# Mutating a nanobody against Sediminicola dihydroorotase

The binder covers a small patch on dihydroorotase from Sediminicola: a strand, the turn that follows it, and a few neighboring residues. This surface offers exposed backbone for hydrogen bonding, along with hydrophobic and acidic side chains. The binder is a 125-residue nanobody (VHH). All structures and binding outcomes here are computational estimates, and none has been measured.

Target sequence: MRTFLFAIFLFCSTNAAMAQKNDIQISKGSIYKISEPTGHTYKHIDFPRRNIIIKRGAIANYNSLVGMDIVVKELIMNADGSTTAIIARKDGRPFFRFYPTVEANLEKALAIGELKKS

Starting nanobody: DVQLVESGGGSVQAGGSLRLSCAASGKISSKYFMGWFRQAPGKEREGVAAGSFSNGFRYYADSVKGRFTVSLDNAENTVYLQMNSLKPEDTALYYCAAASRWYRSRPTPEMVDYWGQGTQVTVSS

Here is the predicted structure of the unmutated complex.
């Protein structure tokens, strides 16, 4: 399953599947909704740190993000096998006034409940 | 830091084969994709083939699928490109590359962290 599964998705059409585990087919343009942070901030969505947001002149309220739709703008493979998504708000506005995109580990963010399917 | 040294380039007639090697210094196994880009005169540098030491992932450009094979030898810290059924269009300067990340769709030069100096491949008709 190595290269072929990963080339992926070149192969997705041959999988007659059964729902194989929580099958996250992540592609450019996929939409998710921001849910509750798992602590004072998000663990798997790389929003700027609170002090950086405040220094730049915005309000650093991570709970204000709950309910926002986001769209996957790009997918980045990391050499360790993980995938990073570059995400933006679906409405086109920047996060915290100044940050048009942030990076996220979609698999972990979904698993821990920081993102959910729309 | 990673240093990359290519070898194995040369001239060959169409239909022939060449094998490129790229020896890497430093620790590259799980930290980097390794692969090959090429640049023909007047053209942009393009990804040719790449792989990951940490899993079985492989990338091949459509123009080389079925003819080129990338392989990785973790014990020797070396990536190879076996080029079979060579065509004049394959003539280019071939670069070994290492990147910790790249776009899922294909490798791009902007995301490469380390480049080799390049080795010329010339395919005559």
């Amino acid at each position: 399953m190595r290269t072929f599964l990963f080339a992926i998705f070149l192969f997705c059409s041959t999988n007659a599947a059964m729902a194989q585990k929580n099958d996250i087919q992540i592609s450019k343009g996929s939409i998710y909704k921001i849910s509750e942070p798992t602590g004072h901030t998000y663990k798997h969505i790389d929003f700027p740190r609170r002090n950086i947001i405040i220094k730049r002149g915005a309000i650093a309220n991570y709970n204000s993000l709950v309910g926002m739709d986001i769209v996957v703008k790009e997918l980045i493979m990391n050499a360790d096998g993980s995938t990073t998504a570059i995400i933006a708000r679906k409405d086109g506005r920047p996060f915290f006034r100044f940050y048009p995109t942030v990076e996220a580990n979609l698999e972990k963010a979904l698993a821990i409940g920081e993102l959910k399917k729309s | 830091d990673v240093q990359l040294v290519e070898s194995g380039g040369g001239s060959v007639q169409a239909g022939g084969s060449l094998r490129l090697s790229c020896a890497a210094s430093g620790k590259i196994s799980s930290k980097y994709f390794m692969g090959w880009f090429r640049q023909a005169p007047g053209k942009e540098r393009e990804g040719v083939a790449a792989g990951s030491f940490s899993n079985g992932f492989r990338y091949y450009a459509d123009s080389v699928k079925g003819r080129f094979t990338v392989s990785l030898d973790n014990a020797e810290n070396t990536v190879y490109l076996q080029m079979n059924s060579l065509k004049p269009e394959d003539t280019a300067l071939y670069y070994c590359a290492a990147a910790s990340r790249w776009y899922r769709s294909r490798p791009t030069p902007e995301m490469v962290d380390y480049w080799g100096q390049g080795t010329q491949v010339t395919v005559s008709s």

Residues are numbered sequentially along each chain, without an antibody numbering scheme. In the starting model, the nanobody's CDR3 runs alongside the target strand, with its residues 100, 102 and 104 hydrogen bonding backbone to backbone with target Ala79, Met77 and Leu75. CDR1 and CDR2 sit over target Met77 and the turn at Ala79.

All mutations are in the nanobody. Each variant is built on, and compared with, the working design, meaning the best one so far.

## Arg104→Leu and Met111→Asp in CDR3

This variant is inferior to the starting design by the score. Leu104 keeps the backbone pairing with target Leu75 and the packing on Leu75 and Met77, but cannot make arginine's hydrogen bond to the target Ile26 backbone. Asp111 gives up methionine's contact with target Ile76. The pose shifts, and new hydrogen bonds from binder Ser105 to target Glu74 apparently do not compensate.

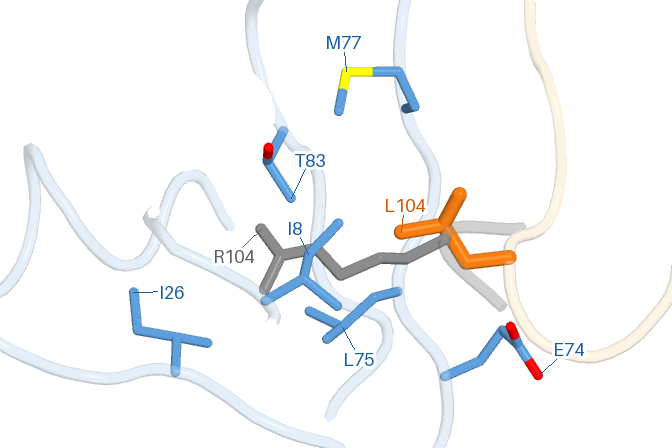
Arg104→Leu near target Ile26, Leu75 and Met77, with the old side chain in gray, the new one in orange and target residues in blue. The close-ups each come from a single predicted structure, whose polar contacts are dashed; the text follows the consensus of the predictions, so the two can differ.

## Phe33→Tyr in CDR1, Tyr103→Arg and Glu110→Gln in CDR3

The calculation strongly disfavors this combination, and no reliable binding arrangement emerges. Phe33 normally rests on target Met77, Asn78 and Ala79, and Tyr103 on target Glu74 and Ile76, while Glu110 has no lasting contact. Adding a hydroxyl at one packing site and a charge at the other may disturb both.

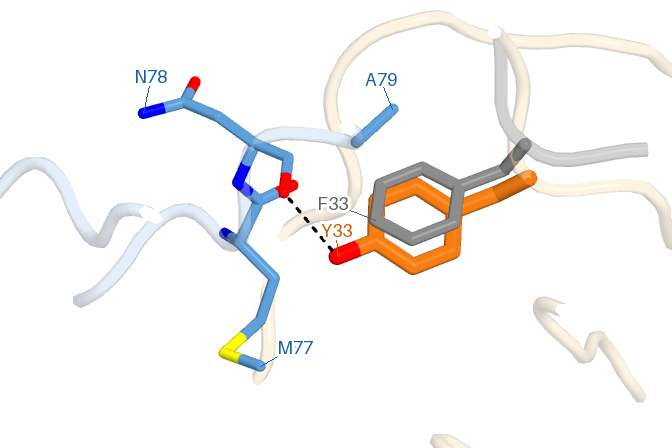
Phe33→Tyr beside target Met77, Asn78 and Ala79.

## Ser100→Val and Arg101→Tyr in CDR3

By the score, this pair is far inferior, and its placement on the target is uncertain. Arg101 lies against target Ile76 and forms a salt bridge with target Glu103. Tyrosine could supply packing but has no positive charge. The branched valine might also crowd the backbone bond from position 100 to target Ala79.

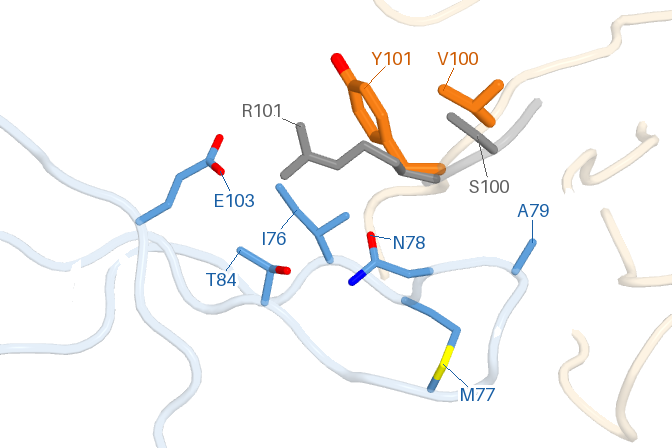
Ser100→Val and Arg101→Tyr near target Ile76, Ala79 and Glu103.

## Arg101→Ala, Trp102→Arg and Tyr103→Phe in CDR3

These mutations are heavily disfavored, leaving no dependable model of the complex. Alanine removes the charge and reach that Arg101 uses at target Glu103 and Ile76. The new arginine next door probably cannot stand in, because adjacent strand side chains point in opposite directions. Phenylalanine retains the ring that contacts target Glu74 and Ile76, making it the mildest change chemically.

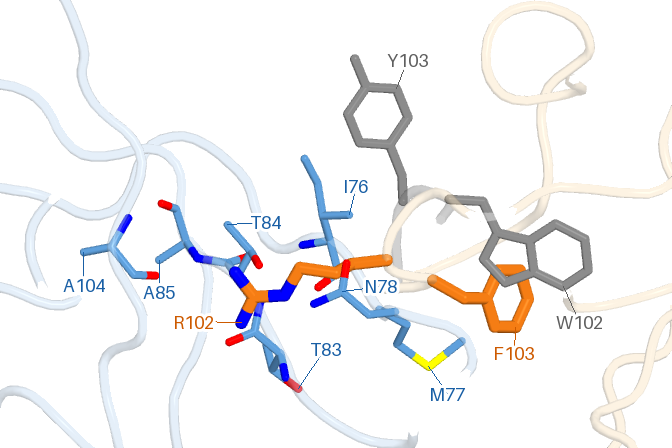
Trp102→Arg and Tyr103→Phe near target Ile76, Met77 and Asn78, with the variant overlaid on the earlier design's pose.

## Asn55→Ser and Phe57→Leu in CDR2, Arg101→Trp in CDR3

The variant scores as far inferior and cannot be placed with confidence. Asn55 only grazes target Gly81, and leucine preserves the hydrophobic character that Phe57 presents to target Met77. Tryptophan offers bulk but no salt bridge to target Glu103, so position 101 is the likeliest cause.

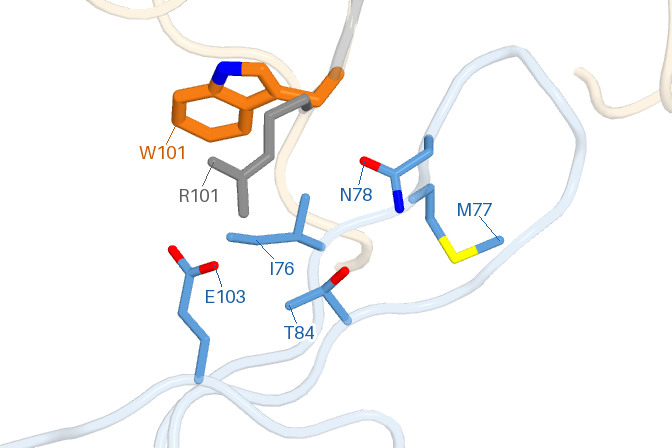
Arg101→Trp near target Ile76, Thr84 and Glu103.

## Ser54→Asp in CDR2, Ser100→Gly in CDR3

The calculation rates this variant about level with the starting design, which remains the working design. Asp54 loses serine's hydrogen bond to the target Ala79 backbone, consistent with a carboxylate being a poor donor. Gly100 keeps its own bond to Ala79, since that one needs only main-chain atoms.

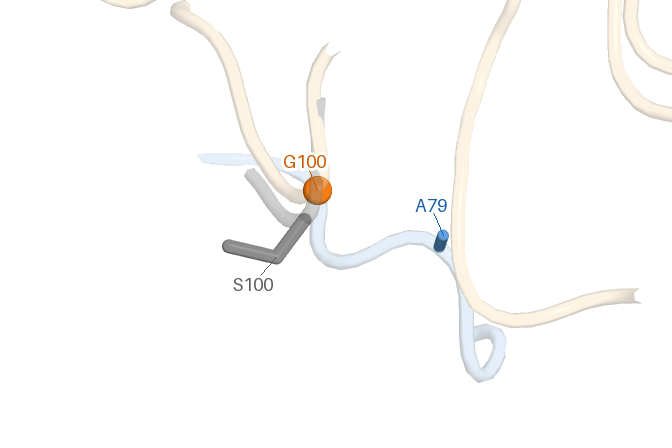
Ser100→Gly beside target Ala79.

## Ser52→Lys and Phe57→Glu in CDR2, Tyr103→Leu in CDR3

The score is essentially unchanged, and the mutations are not kept. Leu103 covers target Glu74 and Ile76 as tyrosine does, so this contact does not require a ring. Lys52 turns a faint contact with target Ala79 into a hydrogen bond to its backbone, while Glu57 gives up most of the packing on target Met77.

Elsewhere in the binder, Lys31 gains contact with target Ala79 and Ser105 bonds to target Glu74. Phe33 leaves target Asn78 and Ala79, and Ser54 loses its Ala79 bond. The gains and losses seem to cancel.

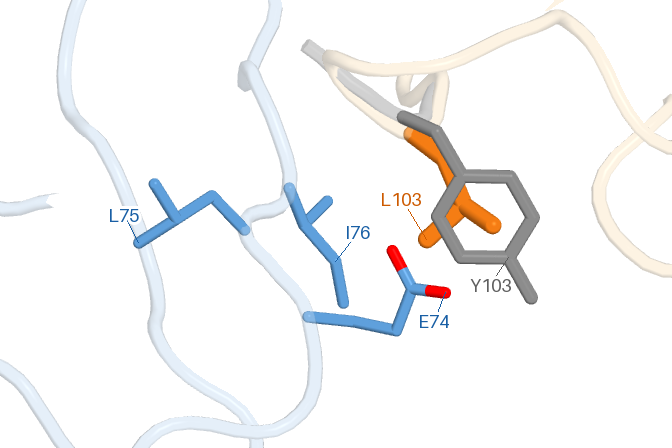
Tyr103→Leu against target Glu74, Leu75 and Ile76.

## Tyr32→Leu and Phe33→Asn in CDR1

This pair is favored by the calculation and becomes the working design. Asn33 replaces phenylalanine's packing on target Met77, Asn78 and Ala79 with a hydrogen bond to the Met77 backbone. A small amide plausibly suits the exposed polar groups of a strand. Leu32, like the tyrosine before it, only brushes target Ala79, though its contribution is not separated. Binder Ser54 gains contact with target Asp80, and Met111 leaves target Ile76.

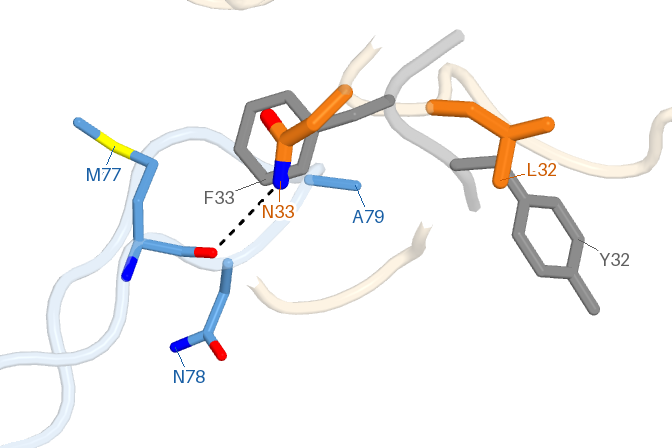
Tyr32→Leu and Phe33→Asn near target Met77, Asn78 and Ala79.

## Lys31→Thr and Asn33→Glu in CDR1, Arg104→Ile in CDR3

The result is far inferior by the score, with no trustworthy pose. Lys31 has only a marginal contact with target Ala79, but Asn33 and Arg104 hydrogen bond to the target backbone at Met77 and Ile26. Neither glutamate nor isoleucine has a side chain suited to donating such a bond, which may explain the drop.

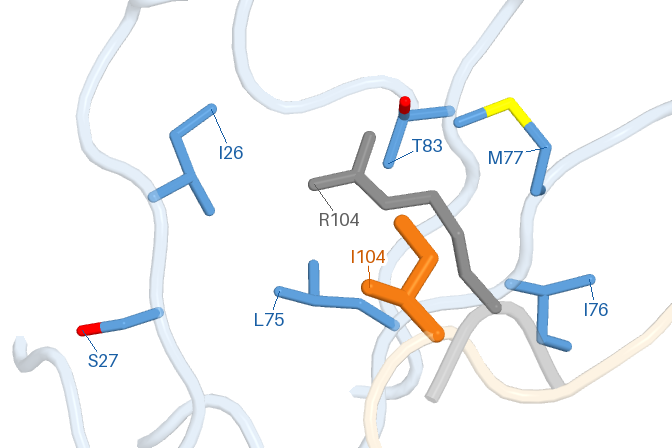
Arg104→Ile near target Ile26, Leu75 and Met77.

## Asn33→Phe in CDR1, Ser54→His in CDR2, Trp102→Tyr in CDR3

The calculation disfavors this variant. Phe33 recovers its packing on target Met77, Asn78 and Ala79 at the cost of the Met77 hydrogen bond. His54 lies against target Ala79 and Asp80, moving its hydrogen bond from the Ala79 backbone to that of Asp80. Tyr102 preserves the strand pairing with target Met77. Binder Arg101 also bonds to target Asn78 and Met111 returns to target Ile76, so added contacts do not guarantee stronger predicted binding.

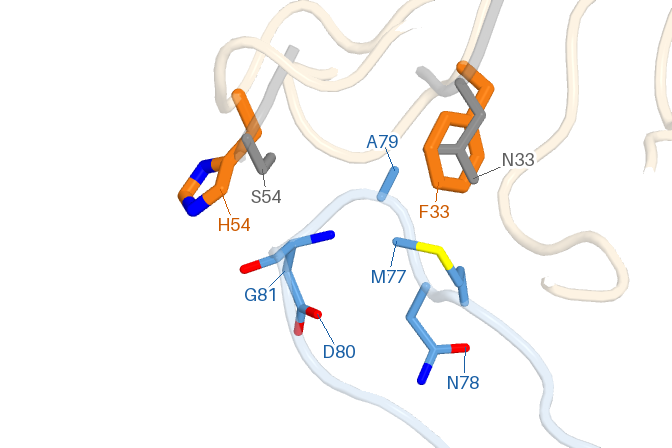
Asn33→Phe and Ser54→His along target Met77, Ala79 and Asp80.

## Asn33→Phe in CDR1, Tyr103→Arg and Arg104→Tyr in CDR3

This set is strongly disfavored, and the modelled complex is unreliable. Exchanging the CDR3 residues preserves the charge but moves it to the other face of the strand, presumably away from target Ile26 and onto the hydrophobic Ile76. Phe33 also removes the side chain that bonds to target Met77.

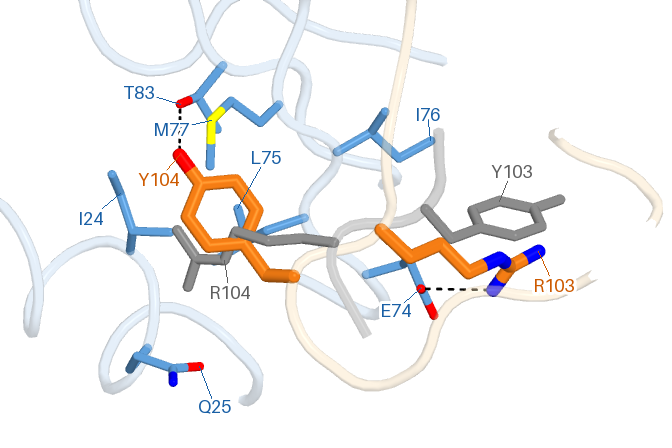
Tyr103→Arg and Arg104→Tyr near target Glu74, Leu75, Ile76 and Met77.

## Arg101→Glu and Arg104→Asn in CDR3

The score marks this pair as far inferior, and the nanobody finds no well-defined position. Glu101 would face target Glu103 with a like charge, replacing attraction with repulsion. Asn104 can donate a hydrogen bond, but is probably too short to lie across target Leu75 and Met77 and still reach Ile26.

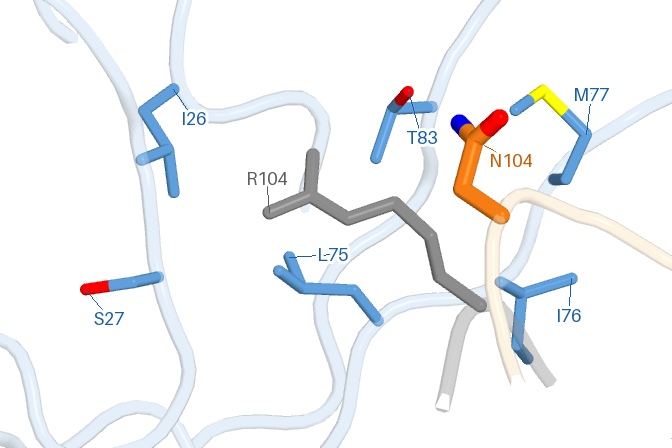
Arg104→Asn near target Ile26, Leu75 and Met77, with the variant superposed on the earlier design's pose.

## Asn33→Phe in CDR1, Arg104→Leu in CDR3

This variant is disfavored by a wide margin. Both new residues pack against target Met77, and Leu104 stays paired with target Leu75, but the side-chain bonds to the target Met77 and Ile26 backbones are gone. Binder Ser54 also leaves target Asp80. The binder gains backbone bonds from Leu104 and Ser105 to target Glu74, an Arg101 bond to target Asn78 and Lys31 contact with target Ala79. These appear to be poor substitutes for the lost hydrogen bonds.

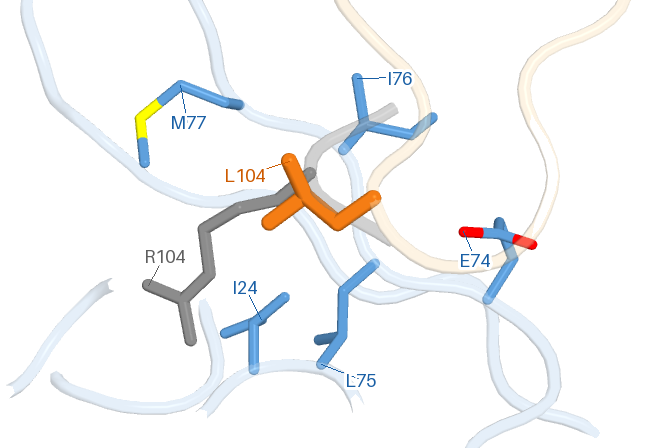
Arg104→Leu near target Glu74, Leu75 and Met77, with the old binder overlaid on the new pose.

## Arg101→Ala and Tyr103→Val in CDR3

By the score, this variant is markedly inferior, and it yields no credible pose. Arg101 and Tyr103 both cover target Ile76, so shortening them together probably leaves it exposed while also removing the salt bridge to target Glu103. Leucine was tolerated at 103, but valine is shorter and is not tested alone.

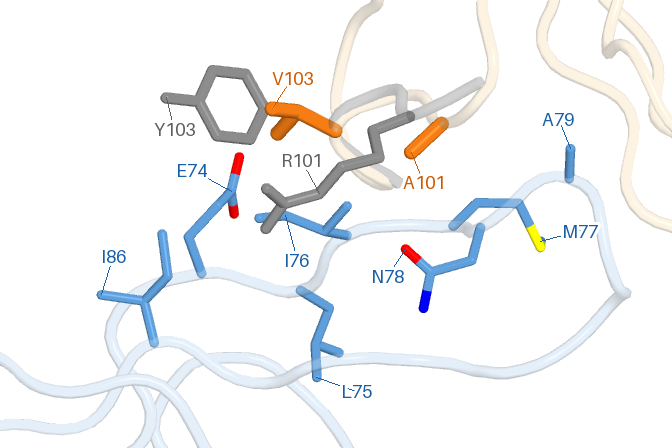
Arg101→Ala and Tyr103→Val near target Glu74, Ile76 and Ile86, with the variant placed on the earlier design's pose.

## Asn33→Ser in CDR1, Ser100→Trp in CDR3

The calculation weighs heavily against this pair. Ser33 loses asparagine's bond to target Met77 and hardly reaches it, suggesting that length matters as well as polarity. Trp100 keeps the backbone bond to target Ala79 and adds packing there. Binder Lys31 now contacts target Ala79 and Asp80, and Arg101 bonds to target Asn78, while Ser54 leaves Asp80. The large ring may be displacing the loops around the turn.

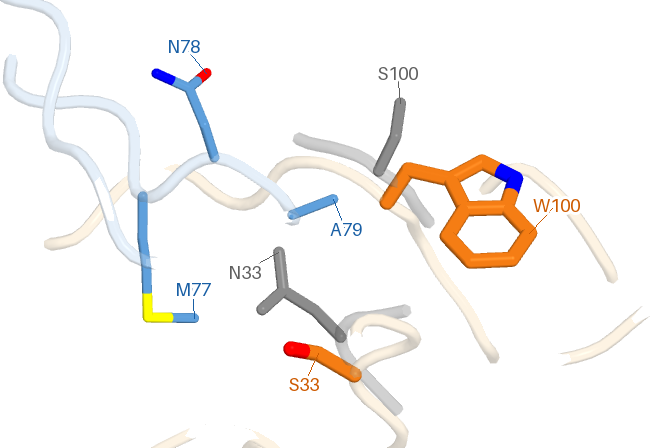
Asn33→Ser and Ser100→Trp near target Met77, Asn78 and Ala79.

## Ser30→Phe in CDR1, Ser54→Thr in CDR2, Ser100→Asn in CDR3

This combination is superior by the score and takes over as the working design. Thr54 retains serine's bond to the target Ala79 backbone and its contact with Asp80, and adds a bond to the Gly81 backbone. Its methyl group may help orient the hydroxyl toward the turn. Position 30, previously without a steady contact, now packs on target Ala79, as does binder Asn33. Asn100 maintains the backbone pairing. The gain cannot be assigned to any single mutation.

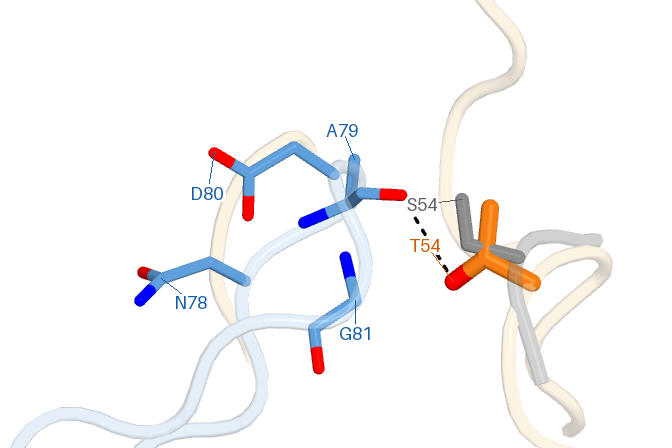
Ser54→Thr at target Ala79, Asp80 and Gly81.

## Asn100→Ser, Trp102→Thr and Arg106→Gly in CDR3

The calculation favors this variant, and all three mutations are carried forward. Ser100 and Thr102 make the same backbone bonds as before, to target Ala79 and Met77. Position 106 has no steady contact in either form, and binder Phe30 loses its packing on target Ala79. The contacts therefore do not explain the gain, though threonine's preference for strands may help.

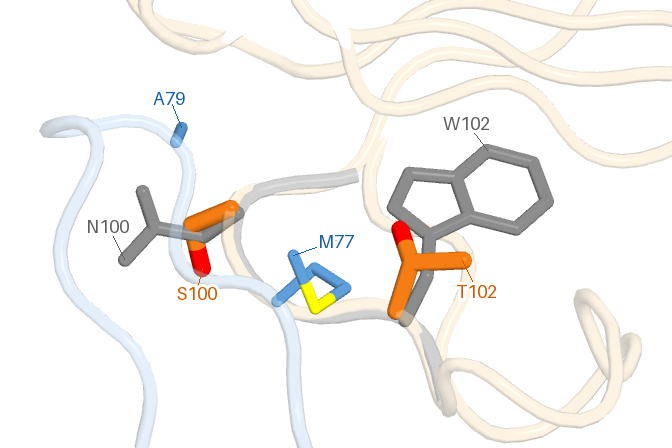
Asn100→Ser and Trp102→Thr beside target Met77 and Ala79.

## Lys31→Ile and Asn33→Leu in CDR1, Ser100→Phe in CDR3

This variant is far inferior by the score, with no convincing bound arrangement. Leucine is close to asparagine in size but cannot make its hydrogen bond to target Met77. Phe100 puts a large ring where serine pairs with target Ala79, and Ile31 removes a charge that only skims that residue. Lost hydrogen bonding and crowding are both plausible causes.

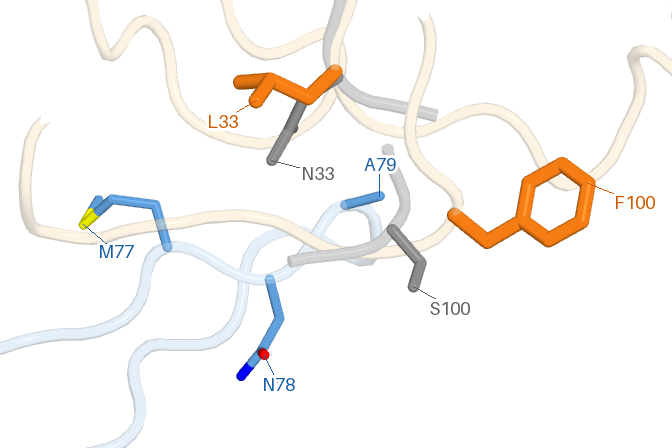
Asn33→Leu and Ser100→Phe near target Met77, Asn78 and Ala79, with the variant overlaid on the earlier design's pose.

## The final design

The best design overall carries Ser30→Phe, Tyr32→Leu, Phe33→Asn, Ser54→Thr, Trp102→Thr and Arg106→Gly, with position 100 back at serine. It is far superior to the start by the score, and its interface is predicted with confidence. In this model, binder Asn55 also bonds to the target Gly81 backbone, and Ser105 to target Glu74.

Final sequence: DVQLVESGGGSVQAGGSLRLSCAASGKISFKLNMGWFRQAPGKEREGVAAGSFTNGFRYYADSVKGRFTVSLDNAENTVYLQMNSLKPEDTALYYCAAASRTYRSGPTPEMVDYWGQGTQVTVSS

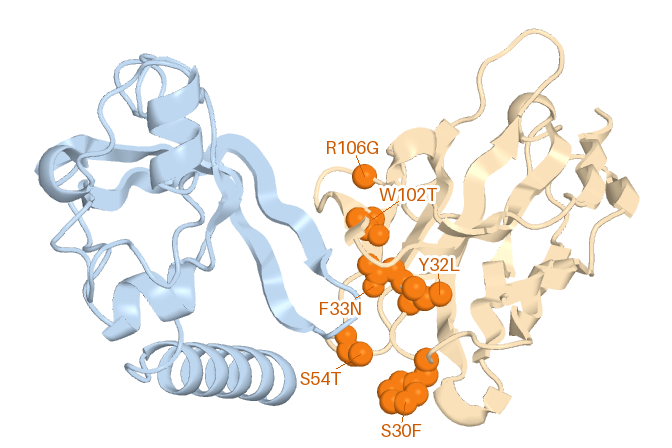
The final complex, with the target in pale blue, the binder in pale orange and side chains that differ from the start as orange spheres.

## What this target wants from a binder

The predictions favor a CDR3 that pairs with the target backbone at Leu75, Met77 and Ala79, flanked by two arginines. Binder Arg101 covers target Ile76 and reaches Glu103, while Arg104 crosses target Leu75 and Met77 to reach the Ile26 backbone. Every variant replacing either arginine is disfavored, although each also carries other mutations.

Between them, binder position 102 works through its backbone and accepts threonine. Position 103 suits tyrosine or leucine against target Glu74 and Ile76. Position 100 is best kept small or modestly polar, as glycine, serine or asparagine.

Outside CDR3, the predictions favor compact hydrogen-bond donors: Asn33 for the target Met77 backbone, and Thr54 and Asn55 for the turn from Ala79 to Gly81. Phe57 supplies packing on target Met77 but appears less critical. The changes to avoid are removing either arginine, placing valine or an aromatic ring at 100, putting arginine at 103, and trading the Asn33 hydrogen bond for hydrophobic contact.